# Substitutions in a minibinder against a PadR family regulator

The starting design is a helical minibinder of 90 residues, modelled against a PadR family transcriptional regulator from Chloroflexota.

Target sequence: MQNDTRAEFGWSDVWLILAIAMSDNGHGTTLKSIIAAGDFINHAIFTGPELRRGLAMLTRAGYVSEIEGQYFLAGKAKAYWAARRETGRSINALLKDFEKFLNAVPHSPQGLAADDDEWQYPGLTDEMVHQAYREYMEKSQTRKERKPNE

Starting binder sequence: MKKIEKIAKKILKKMEKVIREGDPKNGHPASKEDKKELKKFFKKSTKGLSKKEVKELFEELFEEARKSPDEDERDMADIFIEYLMISYKR

A model of the two together, with the target as the first chain:
């Protein structure tokens, strides 16, 4: 039987959408800030594939939009987040909420097959991801070296 | 208004210390213990405030965070303030 090759959201997509939700403060967020929020949430750094695949899937589902390198929570995901943002939930509970949201049918009626290079977010290169990672790591080290008298 | 502003500055100062002293090994902005300490400090600092005053405090926190000359500190503060807001029990 030919399986429905519609892409399925995985745990890294749950982690990613929460990272976007927590860093999109009405102005959108950047790759660097998404990485920082992800590290805050899960004590881990998104890999290039996790970012490229997750952004592509979330964007095609209408849950994230992008304008000139700024990423915004969008569509039904934006409404879902707004309803939960002020409910006193833990980060773990919010991850479970978004897992339920992403797995609910029909969030992606036009879902596309999740295959190798075809699931790349247009315009997001490996170089852009590596640059954002370097910026995040460099700023973290600079913070450590800053004197407290300021 | 001075009361809320003073509390916001105290919370931000504590937050900036946590951000600065975070583990650089993986770029960690804060350990689990640092997050717990920050929440405890926030709860202590907001003791006796009404729910309206706490909402006003969050607005002030974002305003004060934007005054930082360091873009990285502004970005990280936004994440930490959001964390406090989503975890605040009304």
């Amino acid at each position: 039987m030919q399986n429905d090759t519609r892409a399925e959201f995985g745990w890294s997509d749950v982690w990613l959408i929460l990272a976007i939700a927590m860093s999109d403060n009405g102005h959108g967020t950047t790759l660097k800030s998404i990485i920082a929020a992800g590290d805050f949430i899960n004590h881990a750094i998104f890999t290039g594939p996790e970012l490229r695949r997750g952004l592509a899937m979330l964007t095609r589902a209408g849950y994230v939009s992008e304008i000139e390198g700024q990423y915004f929570l969008a569509g039904k995901a934006k409404a879902y987040w707004a309803a939960r943002r002020e409910t006193g939930r833990s980060i773990n509970a919010l991850l479970k909420d978004f897992e339920k949201f992403l797995n609910a049918v029909p969030h992606s009626p036009q879902g596309l097959a999740a295959d190798d290079d075809e699931w790349q977010y247009p315009g997001l290169t490996d170089e852009m991801v590596h640059q954002a990672y370097r910026e995040y790591m460099e700023k973290s080290q600079t913070r450590k070296e800053r004197k407290p008298n300021e | 208004m001075k009361k809320i502003e003073k509390i916001a500055k105290k919370i931000l100062k504590k937050m900036e210390k946590v951000i600065r002293e975070g583990d650089p090994k993986n770029g960690h902005p804060a350990s689990k213990e640092d997050k717990k300490e920050l929440k405890k400090f926030f709860k202590k600092s907001t003791k006796g405030l009404s729910k309206k005053e706490v909402k006003e405090l969050f607005e002030e926190l974002f305003e004060e965070a934007r005054k930082s000359p360091d873009e990285d500190e502004r970005d990280m503060a936004d994440i930490f303030i959001e964390y406090l807001m989503i975890s605040y029990k009304r």

The binder's fourth helix lies across the target, setting Ile79, Phe80 and Tyr83 against target Phe40, and Ile86 against target Met22, Trp81, Arg85 and Leu94. The loop between its first two helices passes target Asp39, while its Asp70, Asp72 and Glu73 pair with target arginines.

All structures and all gains or losses in binding are computed predictions, unconfirmed by experiment. Each mutant is compared with its parent, the best design up to that point.

## Asp78→Tyr

Binder Asp78, in helix 4, only grazes target Asn25. Replacing it with tyrosine is predicted to be neutral, and the parent stays. The ring rests against that asparagine, but the added contact brings no evident advantage.

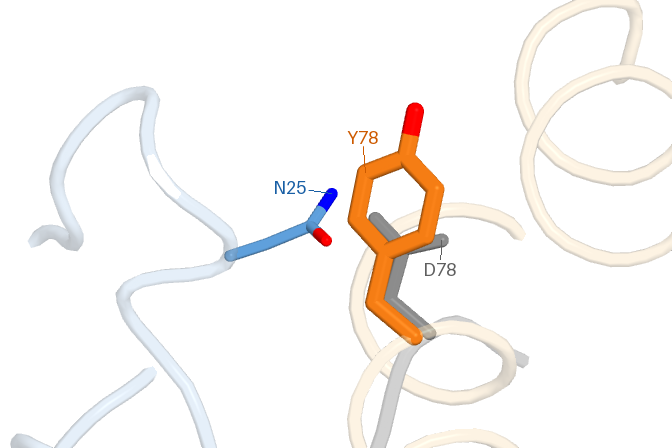
Asp78→Tyr beside target Asn25, with the old side chain in gray, the new one in orange and the target in blue. Each close-up shows one of several predicted models, with close polar atoms joined by dashes; the discussion ignores those that don't recur across predictions.

## Met85→Gln

Further along helix 4, Met85 makes marginal contact with target Arg85. The glutamine mutant outperforms the parent in silico and takes its place. Its amide hydrogen-bonds to the arginine. A polar group probably suits this charged edge of the interface better than a hydrophobic one.

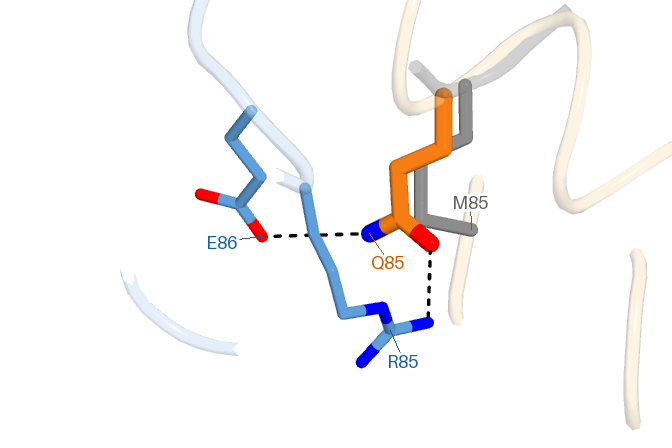
Met85→Gln with target Arg85 and Glu86.

## Pro29→Phe

Pro29, in the binder's first loop, lies against target Asp39 and Phe40. Phenylalanine here is predicted to be beneficial and is carried forward. It contacts target Ala36 and Phe40, and its backbone hydrogen-bonds to target Asp39 and Tyr136. Proline has no backbone NH to donate, so the gain may owe as much to removing proline as to adding an aromatic ring.

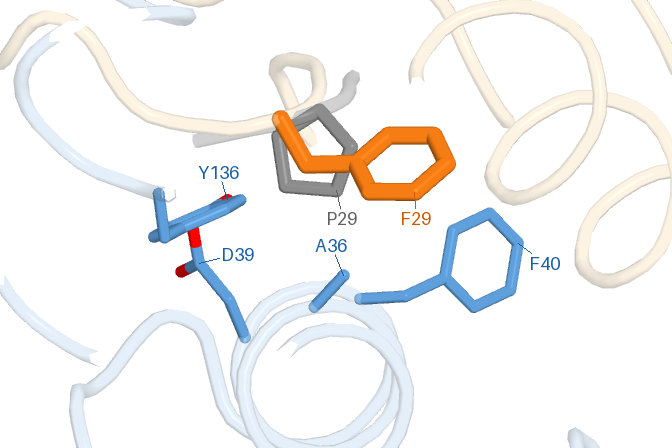
Pro29→Phe among target Ala36, Asp39, Phe40 and Tyr136.

## Tyr88→Gln

Just beyond helix 4, binder Tyr88 brushes target Gly88. The glutamine mutant is inferior by the score and is set aside. It forms a main-chain hydrogen bond with that glycine, while binder Phe29 loses contact with target Ala36. These small shifts do not clearly explain the decline.

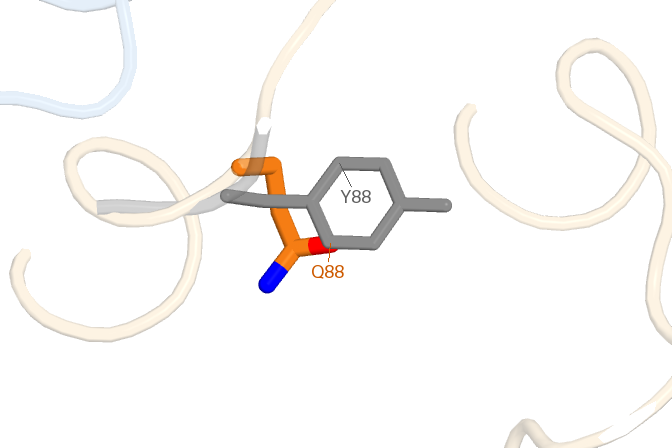
Tyr88→Gln, with no target residue near enough to be drawn.

## Phe80→Asp

Phe80, in binder helix 4, rests on target Phe40. With aspartate in its place, the design underperforms severely in silico, so phenylalanine stays. The mutant cannot be placed reliably on the target. A likely cause is the cost of burying a carboxylate where an aromatic ring met a hydrophobic surface.

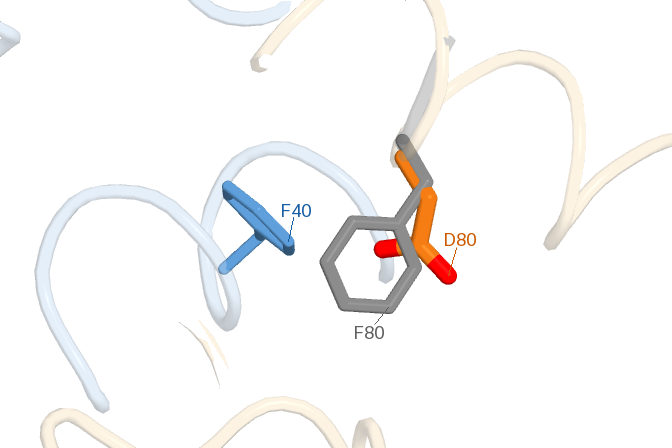
Phe80→Asp beside target Phe40.

## Asn26→Pro

Asn26, in the binder's first loop, has no persistent contact with the target. The proline mutant is superior by the score and becomes the parent. Its ring nestles against target Ile45, Tyr133 and Met137, and the backbones of binder Gly27 and His28 gain hydrogen bonds to target Asp39. Proline plausibly both covers a hydrophobic patch and steadies the loop.

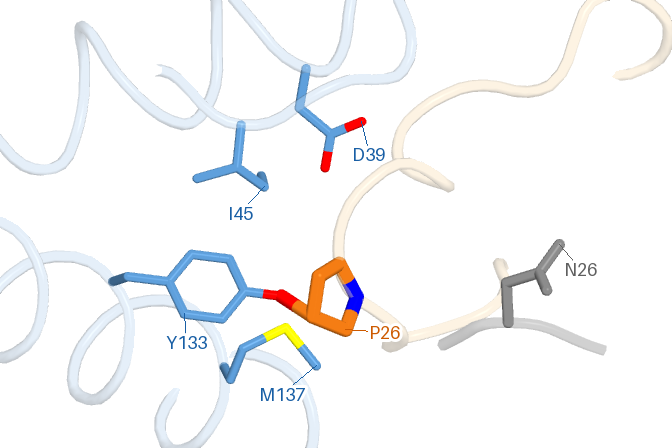
Asn26→Pro with target Asp39, Ile45, Tyr133 and Met137, the old binder superimposed on the new pose.

## Ser87→Ile

At the end of helix 4, binder Ser87 skims target Gly88 and Arg89. Isoleucine is predicted to be deleterious and is not kept. It engages those residues no more closely, and some distant packing is lost. A β-branched side chain may fit this helix end poorly, though the contacts leave the cause open.

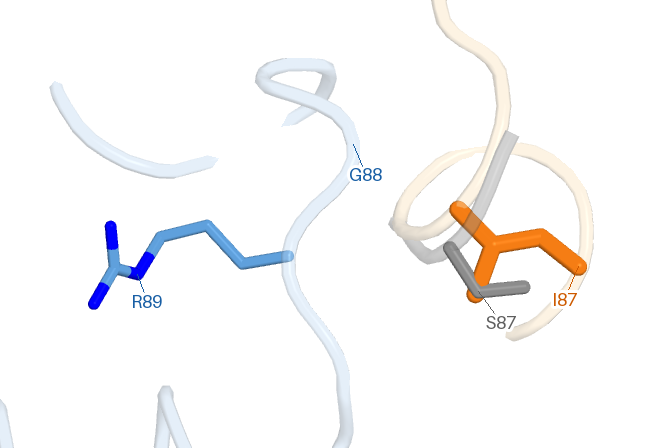
Ser87→Ile near target Gly88 and Arg89.

## Gly22→Trp

Binder Gly22 follows helix 1 and lightly touches target Lys144. The tryptophan mutant is far inferior by the score and is discarded. The indole reaches target Tyr136 and Ser140, but binder Pro26 leaves target Tyr133 and Met137, and binder His28 loses its backbone bond to target Asp39. The bulky residue appears to gain its contacts by distorting the loop.

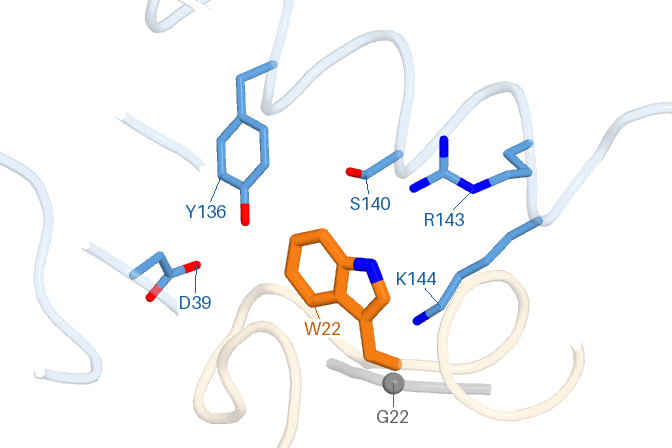
Gly22→Trp with target Asp39, Tyr136, Ser140, Arg143 and Lys144.

## Asp23→Glu

The next loop residue, Asp23, has no lasting partner on the target. Lengthening it to glutamate is predicted to be strongly deleterious, and the parent stands. A salt bridge to target Lys144 appears, but binder His28 and Phe29 lose their backbone bonds to target Asp39. Even a conservative substitution, it seems, can pull this loop out of position.

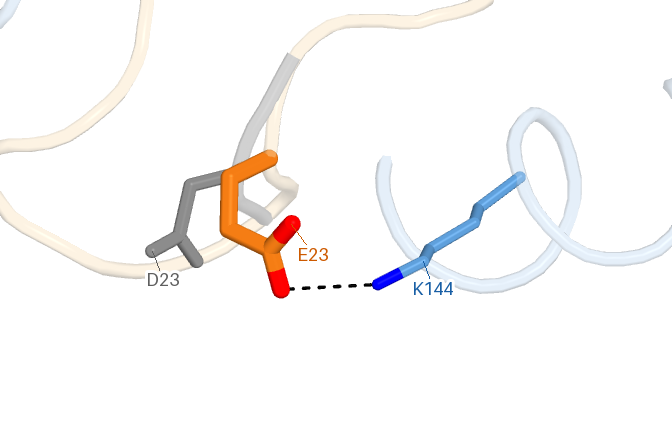
Asp23→Glu beside target Lys144.

## Phe62→Tyr

Phe62, in binder helix 3, sits against target Asn25. The tyrosine mutant underperforms in silico and is dropped. It keeps that contact and adds a hydrogen bond to the asparagine, while packing lapses at target Ser33, Tyr133 and Arg143. The hydroxyl may be awkward to accommodate, but the local contacts show no obvious penalty.

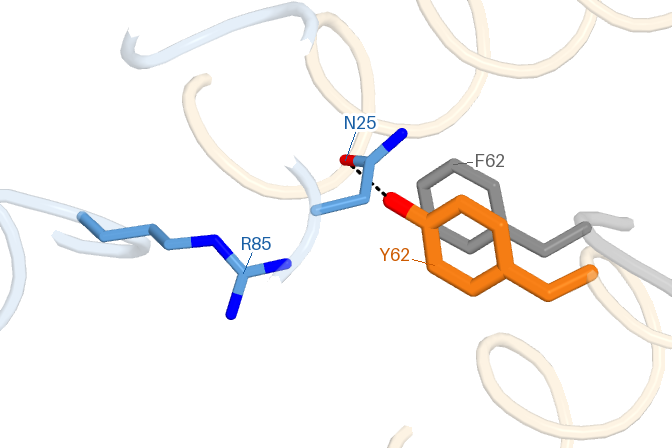
Phe62→Tyr with target Asn25 and Arg85.

## Asp72→Asn

Early in helix 4, the parent's Asp72 forms a salt bridge with target Lys32 and leans on target Lys139. Asparagine is predicted to be highly deleterious, so aspartate is retained. The amide still meets target Lys139 but loses the salt bridge, although binder Asp75 now pairs with target Lys32. Since size scarcely changes, this basic region probably favors a negative charge at position 72 itself.

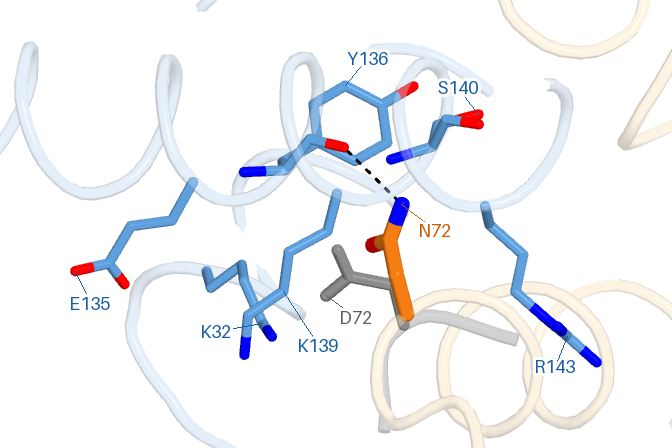
Asp72→Asn among target Lys32, Glu135, Tyr136, Lys139, Ser140 and Arg143.

## Lys35→Leu, Tyr83→Glu, Ile86→Glu and Lys89→Arg

Binder Lys35, in helix 2, hydrogen-bonds to target His43 and the backbone of target Phe40. In helix 4, Tyr83 covers target Phe40 and Ile91, and Ile86 fits among target Met22, Trp81, Arg85 and Leu94. Lys89, in the binder's tail, touches target Gly88.

Changed together to leucine, glutamate, glutamate and arginine, respectively, they give a mutant that is far inferior by the score and is rejected. No reliable binding arrangement emerges. Placing carboxylates on hydrophobic surfaces is a plausible cause, but no single substitution can be blamed.

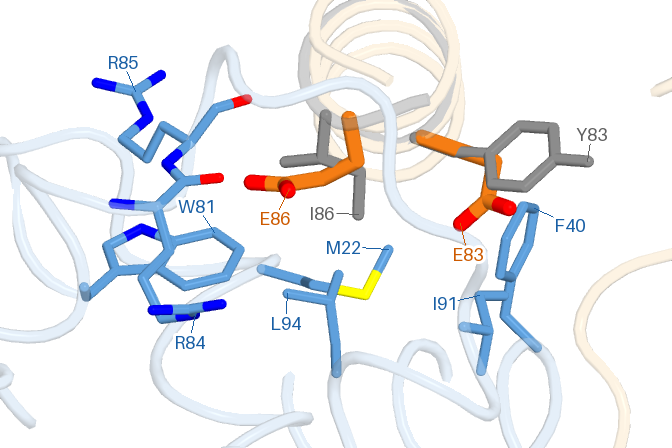
Ile86→Glu and Tyr83→Glu near target Met22, Phe40, Trp81, Ile91 and Leu94, the mutant superimposed on the parent's pose.

## Arg66→Lys

Arg66, in binder helix 3, makes no consistent target contact in the parent. Lysine is level with it by the score and is not adopted. It finds no steady partner either, as might be expected of a charge-preserving exchange at the periphery.

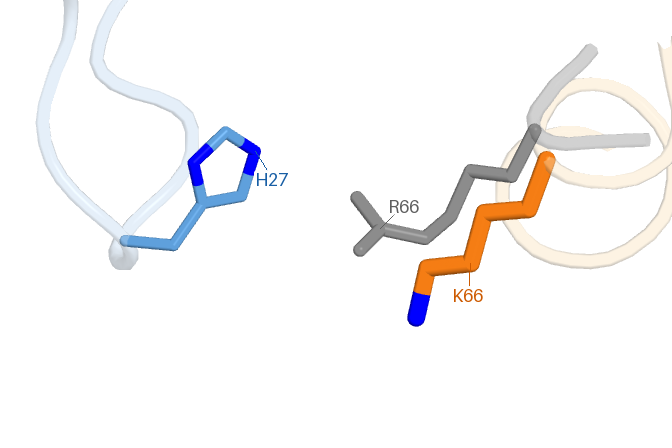
Arg66→Lys near target His27.

## Gln85→Asn

Binder Gln85, in helix 4, hydrogen-bonds to target Arg85. Shortening it to asparagine is predicted to be neutral, and glutamine remains. The shorter amide hardly reaches target Arg85 and Glu86, and the bond disappears. This suggests that glutamine's advantage over methionine comes more from polarity than from that particular bond.

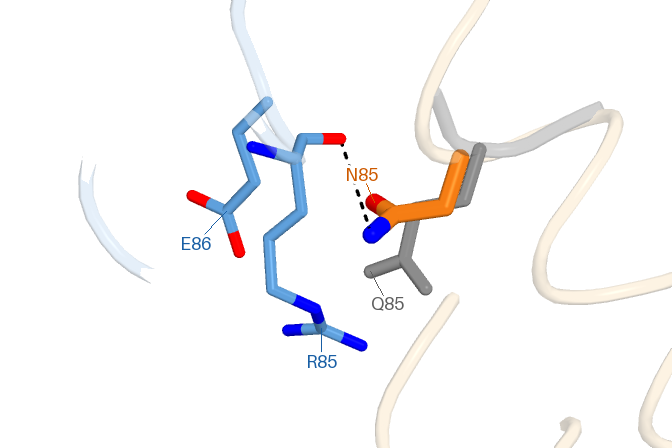
Gln85→Asn with target Arg85 and Glu86.

## Ala30→Gly

In the binder's first loop, Ala30 touches target Phe40 and makes a backbone hydrogen bond to target His43. The glycine mutant outperforms in silico and is the new parent. Glycine has little contact with either residue, but the backbone of binder Phe29 now bonds to the histidine. Extra backbone freedom may let the loop settle. Packing at target Ser33, Tyr133 and Arg143 lapses here just as with Phe62→Tyr, so those losses are a poor guide to outcome.

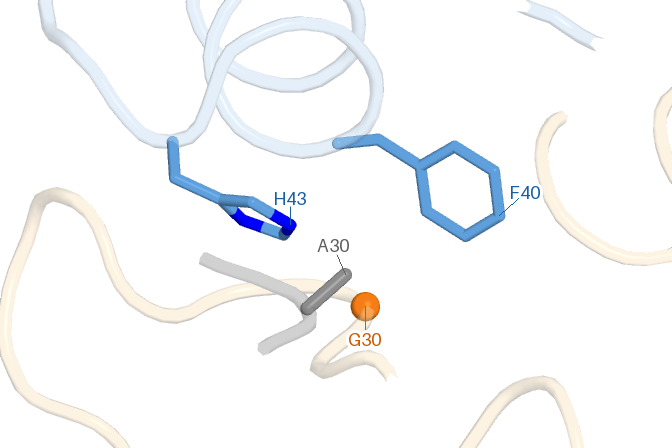
Ala30→Gly beside target Phe40 and His43.

## Phe29→Asn, Asp78→Gln, Glu82→Ser and Tyr83→Phe

The binder's loop residue Phe29 lies on target Ala36, Asp39 and Phe40. In helix 4, Asp78 grazes target Asn25, Glu82 contacts target Met22 and Trp81 and pairs with target Arg85, and Tyr83 covers target Phe40 and Ile91. Substituting asparagine, glutamine, serine and phenylalanine, respectively, is predicted to be beneficial, and all four are carried forward.

Binder Asn29 hydrogen-bonds to the backbone of target Ala36 and preserves the main-chain bonds to target Asp39 and His43. Binder Gln78 and Ser82 both bond to the backbone of target Met22, while binder Phe83 keeps the tyrosine's packing. Satisfying the target's backbone groups may outweigh the lost salt bridge, though the individual contributions cannot be separated.

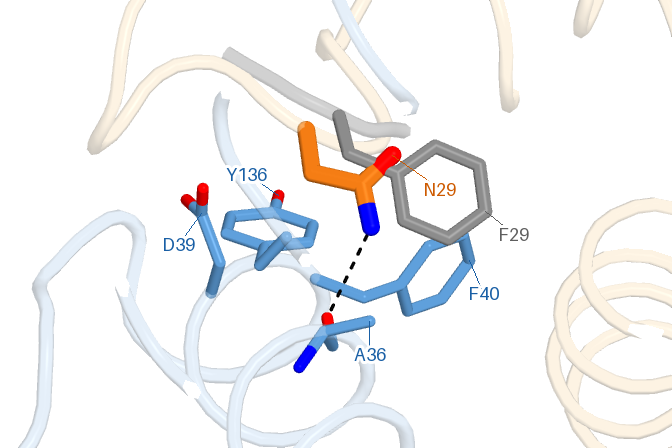
Phe29→Asn among target Ala36, Asp39, Phe40 and Tyr136.

## Arg20→Leu

Arg20, in binder helix 1, lies alongside target Arg143. Leucine is inferior by the score, so the parent is unchanged. It contacts the same arginine, while salt bridges elsewhere shift, with binder Glu71 gaining one to target Lys32 and binder Asp75 losing its own. The contacts offer no clear explanation.

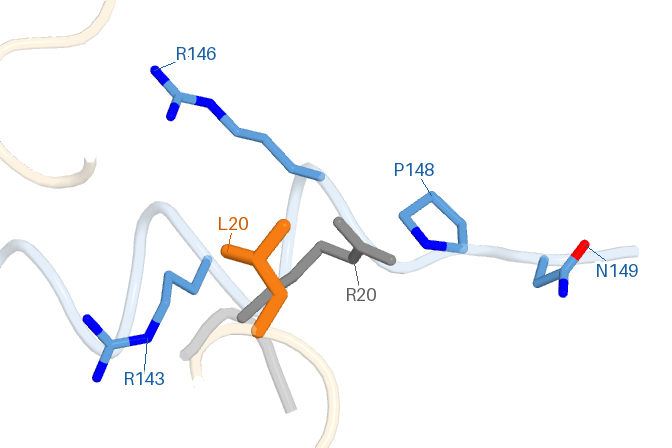
Arg20→Leu with target Arg143, Arg146, Pro148 and Asn149.

## Glu21→Phe

Binder Glu21 ends helix 1, its backbone hydrogen-bonded to target Lys144. The phenylalanine mutant underperforms in silico and is not retained. That bond is lost, the new residue merely brushes target Lys147, and binder Pro24 parts from target Ser140. An aromatic group probably suits this lysine-rich stretch less well than an acid.

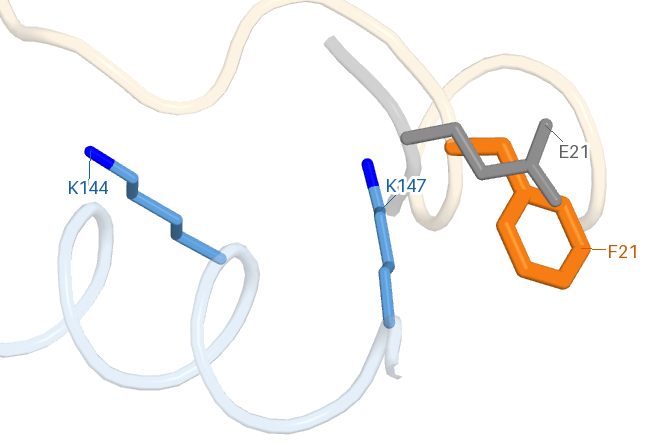
Glu21→Phe near target Lys144 and Lys147.

## The resulting design

The best design overall carries Asn26→Pro, Pro29→Asn, Ala30→Gly, Asp78→Gln, Glu82→Ser, Tyr83→Phe and Met85→Gln. It is far superior to the starting design by the score, and its interface is predicted with confidence.

Final binder sequence: MKKIEKIAKKILKKMEKVIREGDPKPGHNGSKEDKKELKKFFKKSTKGLSKKEVKELFEELFEEARKSPDEDERDMAQIFISFLQISYKR

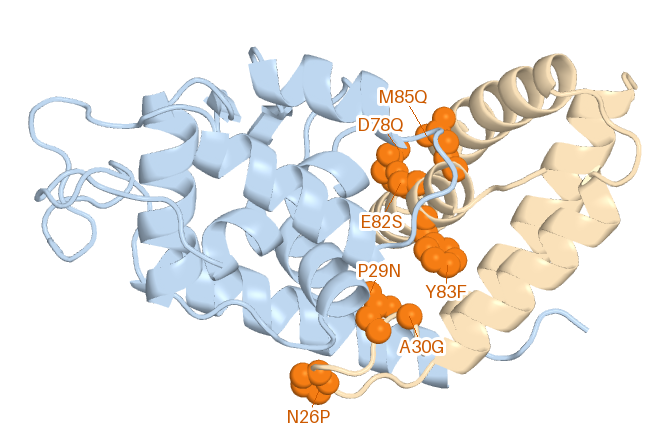
The final complex, with the target in pale blue, the binder in pale orange and the side chains that differ from the start as orange spheres.

## What the target favors in a binder

The predictions favor a hydrophobic face on helix 4: Ile79 and aromatic residues at 80 and 83 around target Phe40, and Ile86 against target Met22, Trp81 and Leu94. Of these, only position 80 is tested alone. Beside that face they favor an acid at 72 for target Lys32 and Arg143, and an amide at 85. Uncharged hydrogen-bonding side chains at 29, 78 and 82 reach the target's backbone, although they are supported only as part of a combined substitution.

The binder's first loop is the other anchor. Here the models prefer proline at 26 against target Ile45 and Met137, glycine at 30, and a backbone free to bond with target Asp39 and His43.

The predictions argue against putting charge on the hydrophobic face, neutralizing binder Asp72, or enlarging binder Gly22 or Asp23, where new contacts come at the expense of the loop's hold on target Asp39. They also disfavor the hydrophobic replacements tried at binder positions 20, 21 and 87, and prefer polar side chains at these edges of the interface.